# Fitting a nanobody to a YxcD family protein

The surface this nanobody covers is mostly helical, with acidic side chains lying among arginines and aromatic rings. It belongs to a YxcD family protein from Alicyclobacillus.

Target sequence: MFGRNRRDFELSEPDIADACCDFIANRLGCMPQDVLVQLTFSDEDGFGAEITVRGIREKPMQQLDLIDAIQEYVADRDRFRGGDSGVTHVELQFAEHRGVYAIVQFL

Starting nanobody: QVQLQESGGGLVQAGGSLRLSCAASGNTFGIFYMGWYRQAPGKEREFVAGISYGGSDYADSVKGRFTISRDNAKNTVYLQMNSLKPEDTAVYYCAALKYRGPDIYWGQGTQVTVSS

This is the structural model for those sequences.
């Protein structure tokens, strides 16, 4: 089990934004295309996202919200591909040339 | 309940092209993923291509040959199949998944036969 076929992979900033769009749309009862997401990182506040829905600013996402959104996104994607996805571990990262990205591991 | 209506299957020679369509109707709110699976005789049903609002995803065996697209206003997904090979012969099933939903919804399937 350990180390073999644990599918570690990365999500880019656009992938994370898409996950956030889906997360917010489901909770507000709107379409993902109505949601604008701007990922944020600072030493002071850590990871987060600014959210706008149909031109109206909504409550920002905090780091735990981002992790939840990523986990839900990955689970749905994996199931649609025929997987039986279980629990994931998510590490948010920042690099100046990449922006915000995530490392995802199936546990 | 979601209903998936497929069209566009048929017989085509190797190297040819075919375009599949699938329209979703009924309770379509919250459909996150739509896409295609296929099942060849004696084999398990396998993922072919999927599309969400944010992007598309392909099985390795069809990358560069198949293109999935979506008309969000019509809840319709398309599969453009180019450079077809005999090994692409299968029943192609439309599939849809609601956000965090427990079940994949399936169409009835459409036969694609690629002759050599």
């Amino acid at each position: 089990m350990f180390g073999r076929n644990r599918r570690d992979f990365e999500l880019s900033e656009p992938d994370i934004a898409d996950a956030c769009c889906d997360f917010i749309a489901n909770r507000l009862g709107c379409m993902p295309q109505d949601v604008l997401v701007q990922l944020t990182f600072s030493d002071e506040d850590g990871f987060g996202a600014e959210i706008t829905v149909r031109g109206i600013r909504e409550k920002p996402m905090q780091q735990l919200d981002l992790i939840d959104a990523i986990q839900e996104y990955v689970a749905d994607r994996d199931r649609f591909r025929g997987g039986d996805s279980g629990v994931t571990h998510v590490e948010l990262q920042f690099a100046e040339h990449r922006g915000v990205y995530a490392i995802v591991q199936f546990l | 309940q979601v209903q998936l209506q497929e069209s566009g299957g048929g017989l085509v020679q190797a190297g040819g092209s075919l375009r599949l369509s699938c329209a979703a109707s009924g309770n379509t709110f919250g459909i996150f993923y739509m896409g295609w699976y296929r099942q060849a005789p004696g084999k398990e049903r396998e993922f072919v291509a999927g599309i969400s609002y944010g992007g598309s995803d392909y099985a390795d065996s069809v990358k560069g040959r198949f293109t999935i697209s979506r008309d969000n206003a019509k809840n319709t997904v398309y599969l453009q199949m180019n450079s077809l090979k005999p090994e692409d012969t299968a029943v192609y099933y439309c599939a849809a998944l609601k956000y965090r939903g427990p079940d994949i919804y399936w169409g009835q399937g459409t036969q694609v036969t690629v002759s050599s």

Residues are numbered sequentially along each chain, not by an antibody scheme. All structures and binding changes here come from a model's predictions, not from measurement. Each variant is made from, and compared with, the parent sequence, meaning the best design so far. Swaps are always in the binder.

## Y33R/G35S

Q: In CDR1, Y33 rests on target R77 and F80, while G35 grazes F80. Real talk, is Y33R/G35S bad news for binding?

A: Yes, predicted binding suffers badly, and the model cannot place the binder reliably. Arginine may be repelled by target R77, or serine may crowd F80.

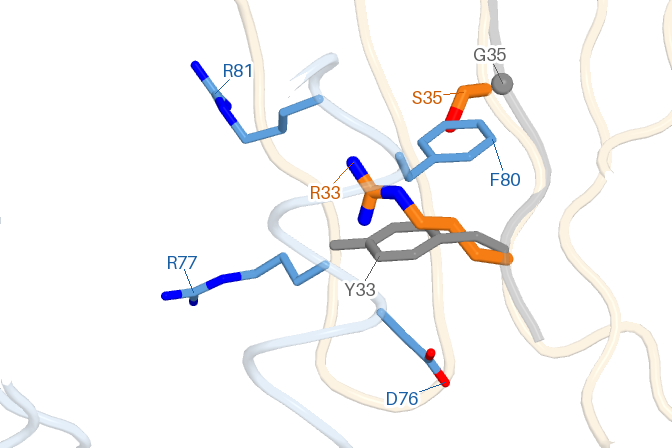
Y33R/G35S laid onto the parent's pose near target D76, R77, F80 and R81, with old side chains gray, new ones orange and target residues blue. The close-ups each come from a single predicted structure, whose polar contacts are dashed; the text follows the consensus of the predictions, so the two can differ.

## F32R/Y33F

Q: F32 lies against target D22, and Y33 against R77 and F80. Would the F32R/Y33F variant outcompete the parent sequence?

A: Yes, the model suggests it would, and it becomes the parent. R32 forms salt bridges with target D22 and D76 and hydrogen-bonds to the backbone of A19 and E72. F33 contacts target Y73, D76, R77 and F80. A positive charge between two acids plausibly helps, though the swaps share the credit.

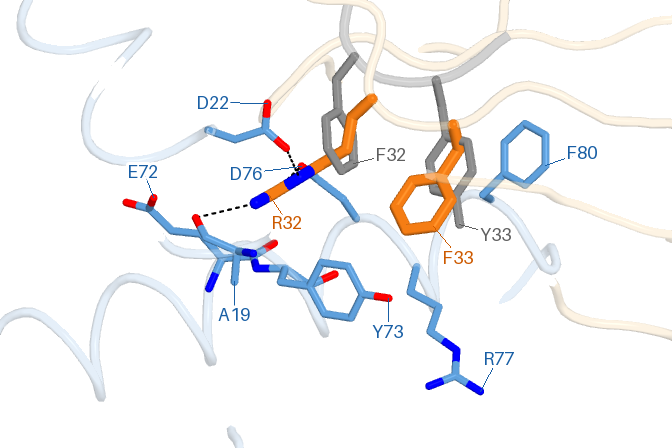
F32R/Y33F with target A19, D22, E72, Y73, D76, R77 and F80.

## F33Y/L97Y

Q: F33 touches target Y73, D76, R77 and F80, and L97 in CDR3 touches D76, R79 and F80. What happens to binding with F33Y/L97Y?

A: It probably deteriorates sharply. Y97 adds a hydrogen bond to target D76, but Y33 loses Y73, and CDR2 loses hydrogen bonds to D18. The extra bulk may unseat the binder.

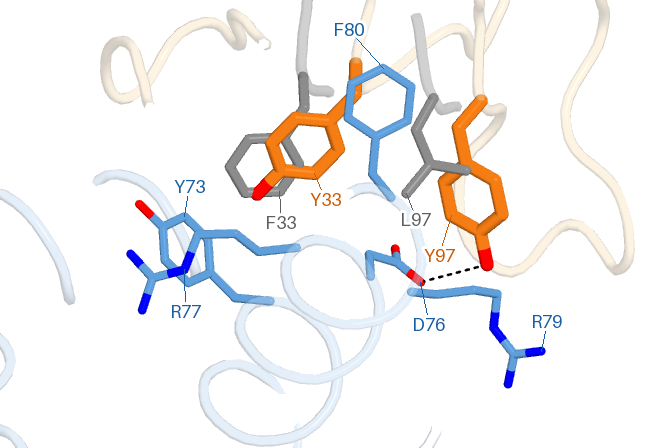
F33Y/L97Y with target Y73, D76, R77, R79 and F80.

## R32F/Y99D

Q: R32 bridges target D22 and D76. Y99 in CDR3 lies on target D22, N26 and E72 and hydrogen-bonds to R27 and E72. Is R32F/Y99D bad news?

A: Yes, predicted binding falls steeply. F32 cannot make salt bridges, and D99 puts a negative charge near target D22, E72 and D76, likely replacing attraction with repulsion.

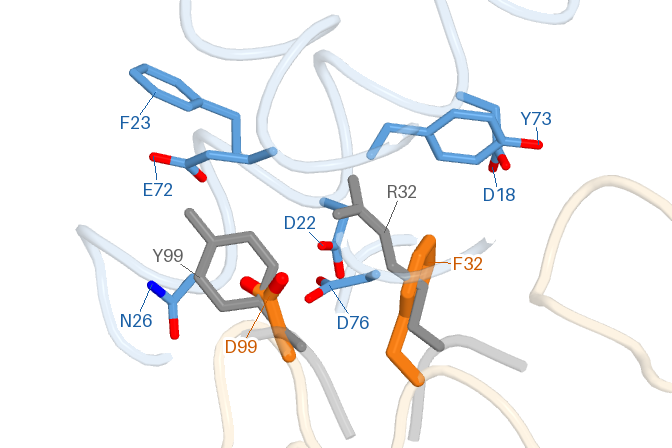
R32F/Y99D with target D22, N26, E72 and D76.

## G54Y/L97V

Q: The backbone of G54 in CDR2 hydrogen-bonds to target D18, and L97 covers target D76, R79 and F80. Would G54Y/L97V outcompete the parent?

A: No, it is expected to lose. Y54 leans on target D18 without the hydrogen bond, and V97 keeps only F80, perhaps because valine is too short.

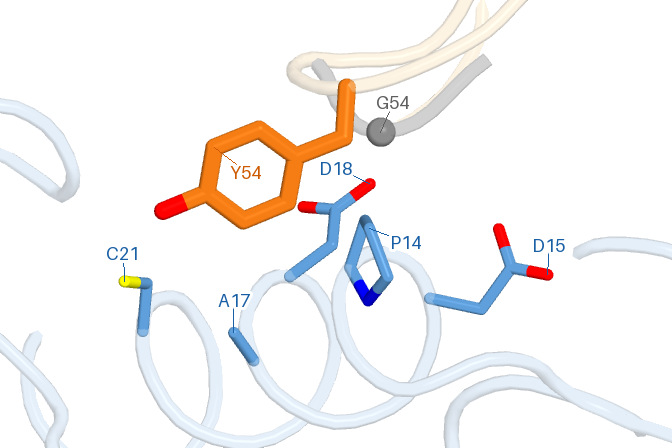
G54Y with target P14, D15 and D18.

## G54S/L97I

Q: Again G54 bonds to target D18, and L97 covers D76, R79 and F80. What happens with G54S/L97I?

A: Binding probably stays level, so the parent is kept. S54 retains the backbone bond and adds hydrogen bonds to target D15 and D18, while I97 holds R79 and F80 but loses D76. Both swaps may be harmless, or their effects may cancel.

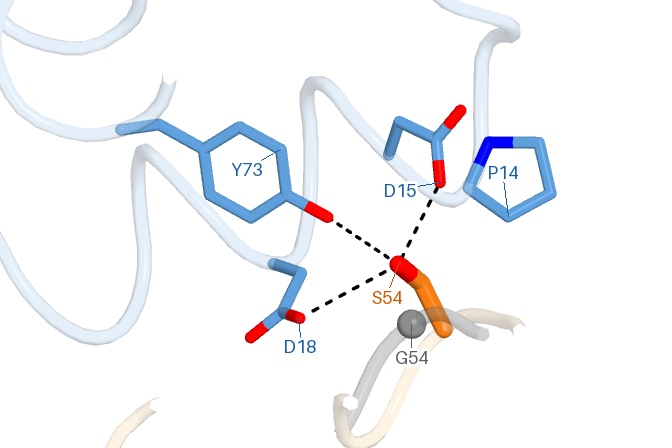
G54S with target P14, D15, D18 and Y73.

## F33M/I104V

Q: F33 sits among target Y73, D76, R77 and F80, while I104 in CDR3 only brushes R79 and F80. Is F33M/I104V bad news?

A: Yes, the predicted loss is large. M33 keeps only target R77 and F80, V104 makes no lasting contact, and binder R32 loses several contacts. The flat ring may help seat its neighbor in a way flexible methionine cannot.

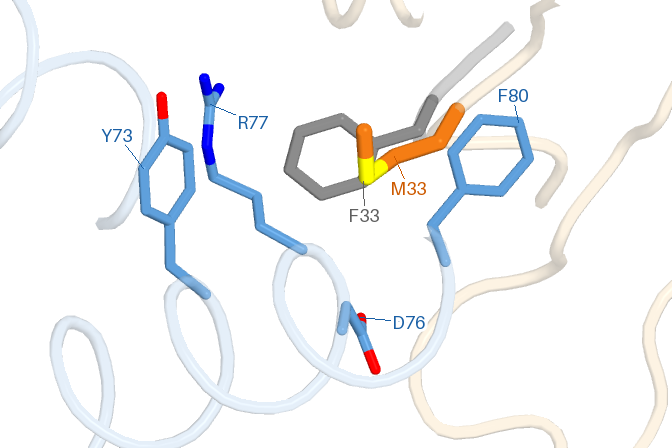
F33M with target Y73, D76, R77 and F80.

## F33A/D57N

Q: F33 fills the patch by target Y73 and F80, and D57 in CDR2 forms salt bridges with target R77 and R81. Would F33A/D57N outcompete the parent?

A: No, it is predicted to lose heavily, and no dependable binding arrangement emerges. Either the missing ring or the missing charge could be responsible.

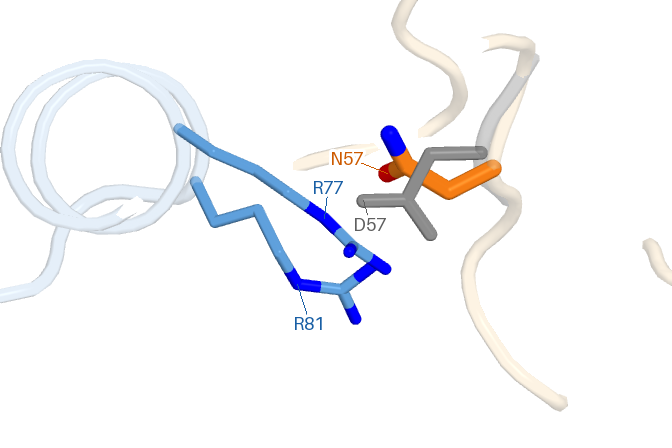
D57N laid onto the parent's pose near target R77 and R81.

## A95L/Y99S

Q: A95 in CDR3 touches target F80, and Y99 spans target D22, N26, R27 and E72. What happens with A95L/Y99S?

A: Binding probably deteriorates. L95 still touches only target F80. S99 hydrogen-bonds to target D22 and N26 but no longer reaches R27 or E72, so tyrosine's length and broad face may matter.

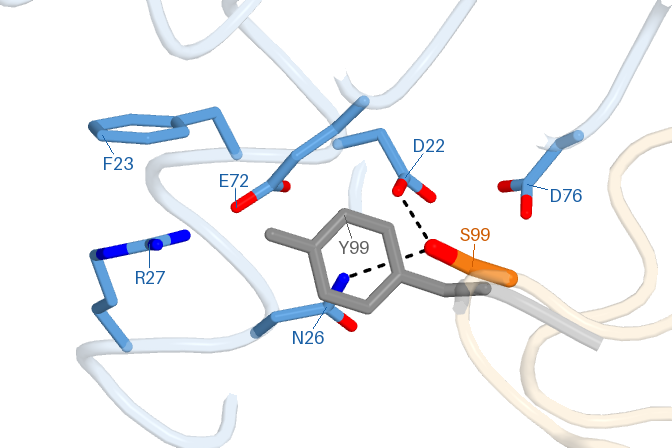
Y99S with target D22, N26, R27 and E72.

## F33L/L97I

Q: F33 and L97 both contact target D76 and F80, with F33 also on Y73 and R77, and L97 on R79. Is F33L/L97I bad news?

A: Yes, predicted binding drops a long way. L33 loses target Y73, I97 loses R79, and binder D57 loses its bridge to R77. Since L97I appeared in a neutral variant, F33L is the likelier cause.

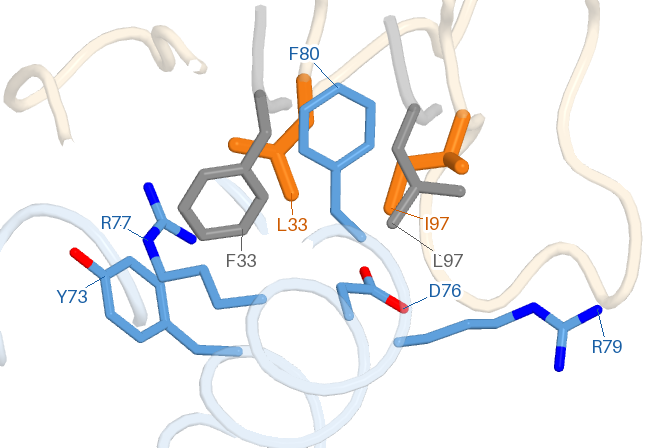
F33L/L97I with target Y73, D76, R77, R79 and F80.

## R32T/Y58E

Q: R32 pairs with target D22 and D76, while Y58 in CDR2 skims target R81. Would R32T/Y58E outcompete the parent?

A: No, the model expects it to lose. T32 merely touches target D22, and E58 finds no stable partner. The lost salt bridges are the likeliest explanation.

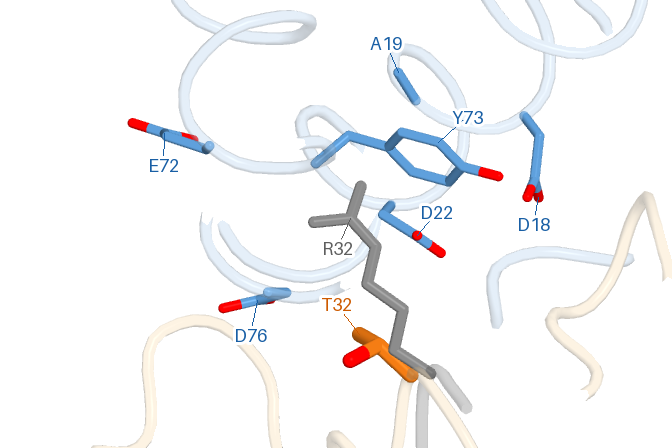
R32T with target A19, D22, E72, Y73 and D76.

## R32L/G50F

Q: R32 links target D22 and D76, and G50 in CDR2 just reaches target F80. What happens with R32L/G50F?

A: Binding probably deteriorates greatly. L32 touches both acids without pairing with their charges. F50 meets target R77, F80 and R81, but that either fails to compensate or adds crowding.

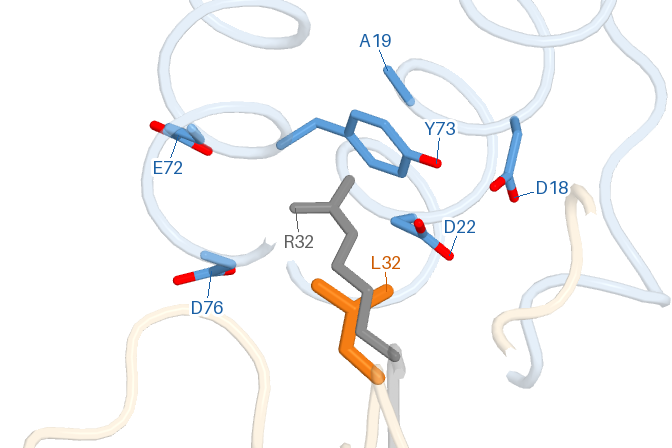
R32L with target A19, D22, E72, Y73 and D76.

## F29M/M34I

Q: In CDR1, F29 rests on target C30 and M31, and M34 hardly meets F80. Is F29M/M34I bad news?

A: No, the prediction is neutral, and the parent stays. M29 keeps target M31, and I34 remains marginal. These peripheral positions seem to tolerate other hydrophobic side chains.

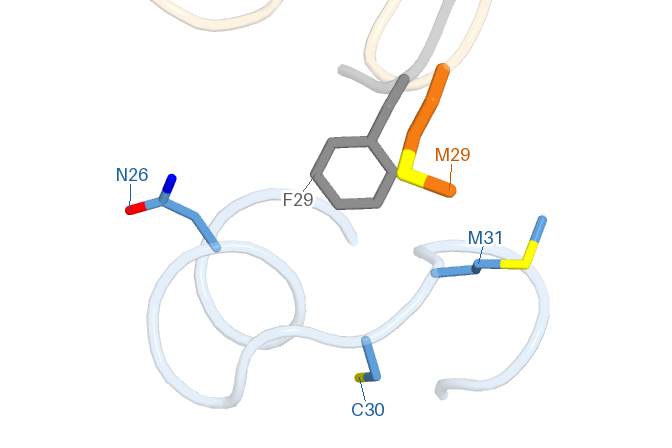
F29M with target N26, C30 and M31.

## G54S/G55M

Q: G54 bonds through its backbone to target D18, while G55 has no consistent contact. Would G54S/G55M outcompete the parent?

A: Yes, it is predicted to, and it becomes the parent. The binder shifts: S54 hydrogen-bonds to target S12 and D15, M55 lies on F9, L11 and R77, and R32 trades D76 for D18. G54S was part of a neutral variant, so methionine's added packing may be what helps, alone or with serine.

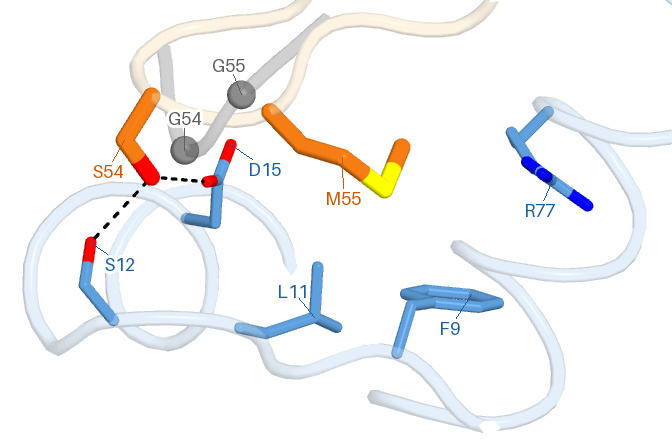
G54S/G55M with target F9, L11, S12, D15 and R77, the old binder laid onto the new pose.

## R32T/G101I

Q: R32 now bridges target D18 and D22, and the backbone of G101 in CDR3 bonds to target R79. What happens with R32T/G101I?

A: Binding probably deteriorates. The pose moves again, with I101 keeping the backbone bond and T32 hydrogen-bonding to target D76. That seems a poor substitute for arginine's salt bridges.

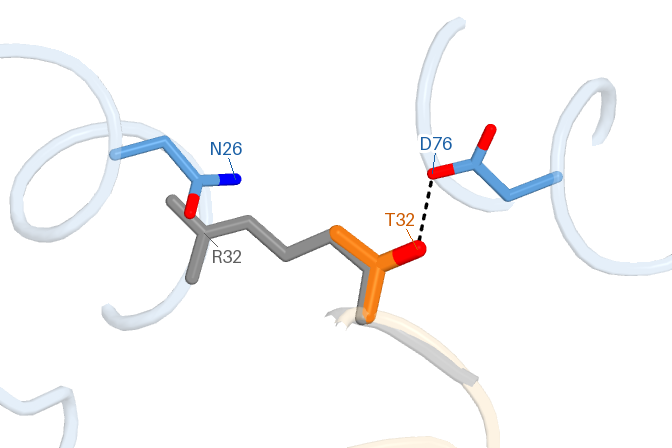
R32T with target N26 and D76, the old binder laid onto the new pose.

## G35I/Y99L

Q: G35 lies just within reach of target F80, and Y99 now rests on target D22 and P32. Is G35I/Y99L bad news?

A: Yes, predicted binding suffers severely, and the model settles on no clear pose. Both variants that enlarge G35 end this way, hinting at little room there, though each carries a second swap.

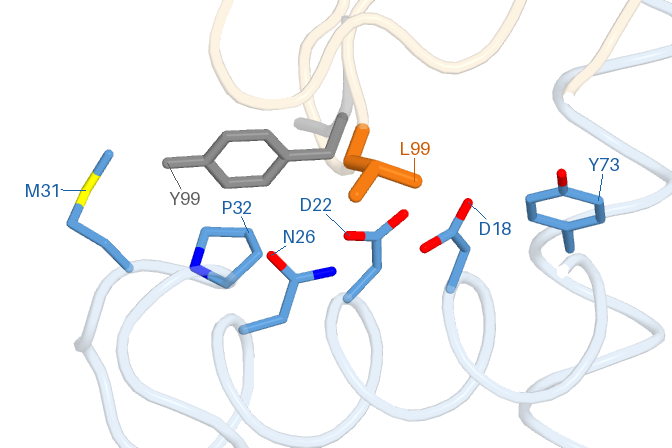
Y99L laid onto the parent's pose near target D22, N26 and P32.

## F29I/Y53R

Q: F29 now touches target P32 and Q33. Y53 in CDR2 touches target P14 and bonds through its backbone to D15. Would F29I/Y53R outcompete the parent?

A: Yes, the model favors it, making it the parent. I29 rests on target M31, R53 forms salt bridges with D18 and D22, and R32 returns from D18 to D76. A second arginine plausibly lets the binder satisfy all three acids, although I29 may contribute.

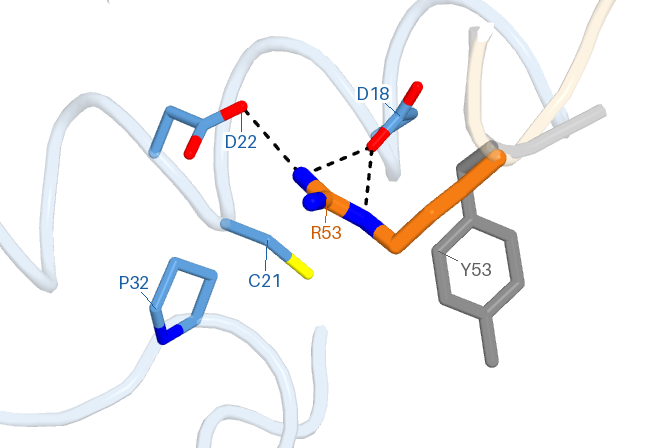
Y53R with target D18, C21, D22 and P32, the old binder laid onto the new pose.

## M55Y/Y58W

Q: M55 now lies on target Y73 and R77, and the backbone of Y58 bonds to target R81. What happens with M55Y/Y58W?

A: Binding probably deteriorates. Y55 contacts target F9, L11, D15 and R77 but leaves Y73, and W58 loses the R81 bond. Binder I29, R32 and S52 also lose contacts, so the larger rings may disturb the overall fit.

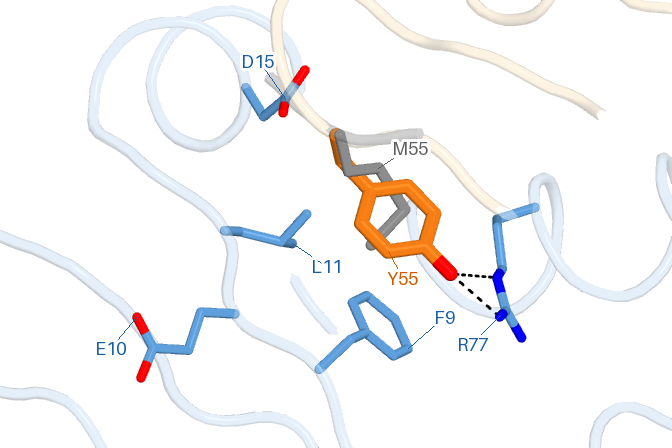
M55Y with target F9, L11, D15 and R77, the old binder laid onto the new pose.

## F33I/M55S

Q: F33 and M55 both touch target Y73 and R77, and F33 also meets D76 and F80. Is F33I/M55S bad news?

A: Yes, predicted binding falls. I33 loses target Y73, and S55 exchanges its packing for a hydrogen bond to D15, a bond binder S54 loses. The smaller side chains probably leave Y73 poorly covered.

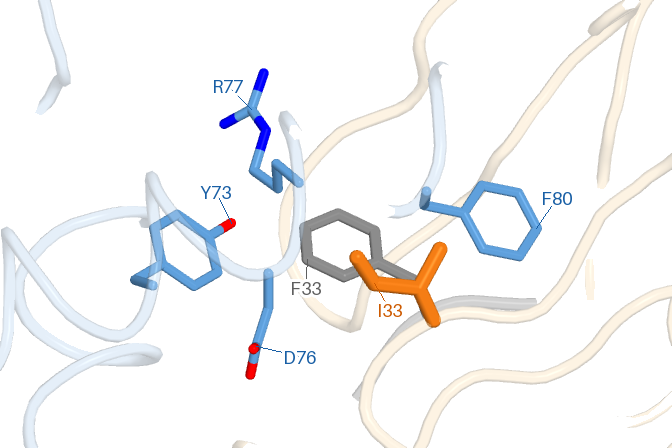
F33I with target Y73, D76, R77 and F80.

## What this target wants

The best design carries F29I/F32R/Y33F/Y53R/G54S/G55M. It is predicted to bind far better than the start, with a confidently modelled interface.

Best design: QVQLQESGGGLVQAGGSLRLSCAASGNTIGIRFMGWYRQAPGKEREFVAGISRSMSDYADSVKGRFTISRDNAKNTVYLQMNSLKPEDTAVYYCAALKYRGPDIYWGQGTQVTVSS

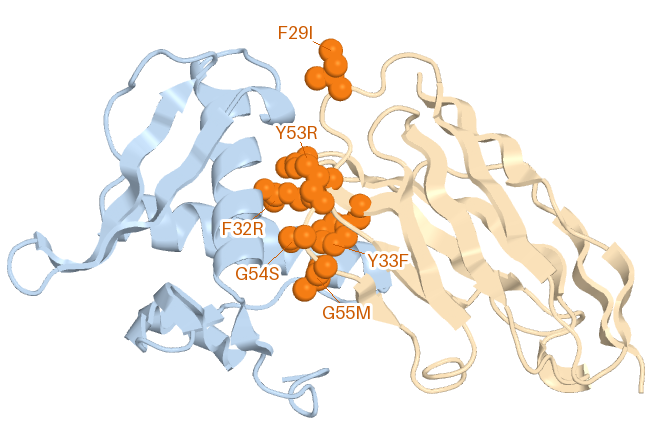
The whole final complex, with the target pale blue, the binder pale orange and side chains that differ from the start as orange spheres.

Since every variant pairs two swaps, individual roles remain inferences. The predictions favor arginines at binder positions 32 and 53, facing target D18, D22 and D76, and an aspartate at 57, facing target R77 and R81. They favor phenylalanine at 33, which reaches both target Y73 and F80 where every modelled alternative misses Y73.

Around that core, they favor a small polar serine at binder 54 by target D15 and D18, methionine at 55 on Y73 and R77, and a long tyrosine at 99 reaching R27 and E72. Target F80 is surrounded by binder F33, F47, A95 and L97, with leucine or perhaps isoleucine suiting 97. Position 29 accepts several hydrophobic residues.

The predictions argue against removing the charge at binder 32, replacing F33, enlarging G35, or placing an acid at 99 among the target's own. They also discourage added bulk at 50, 54 or 97, where new contacts come with losses elsewhere.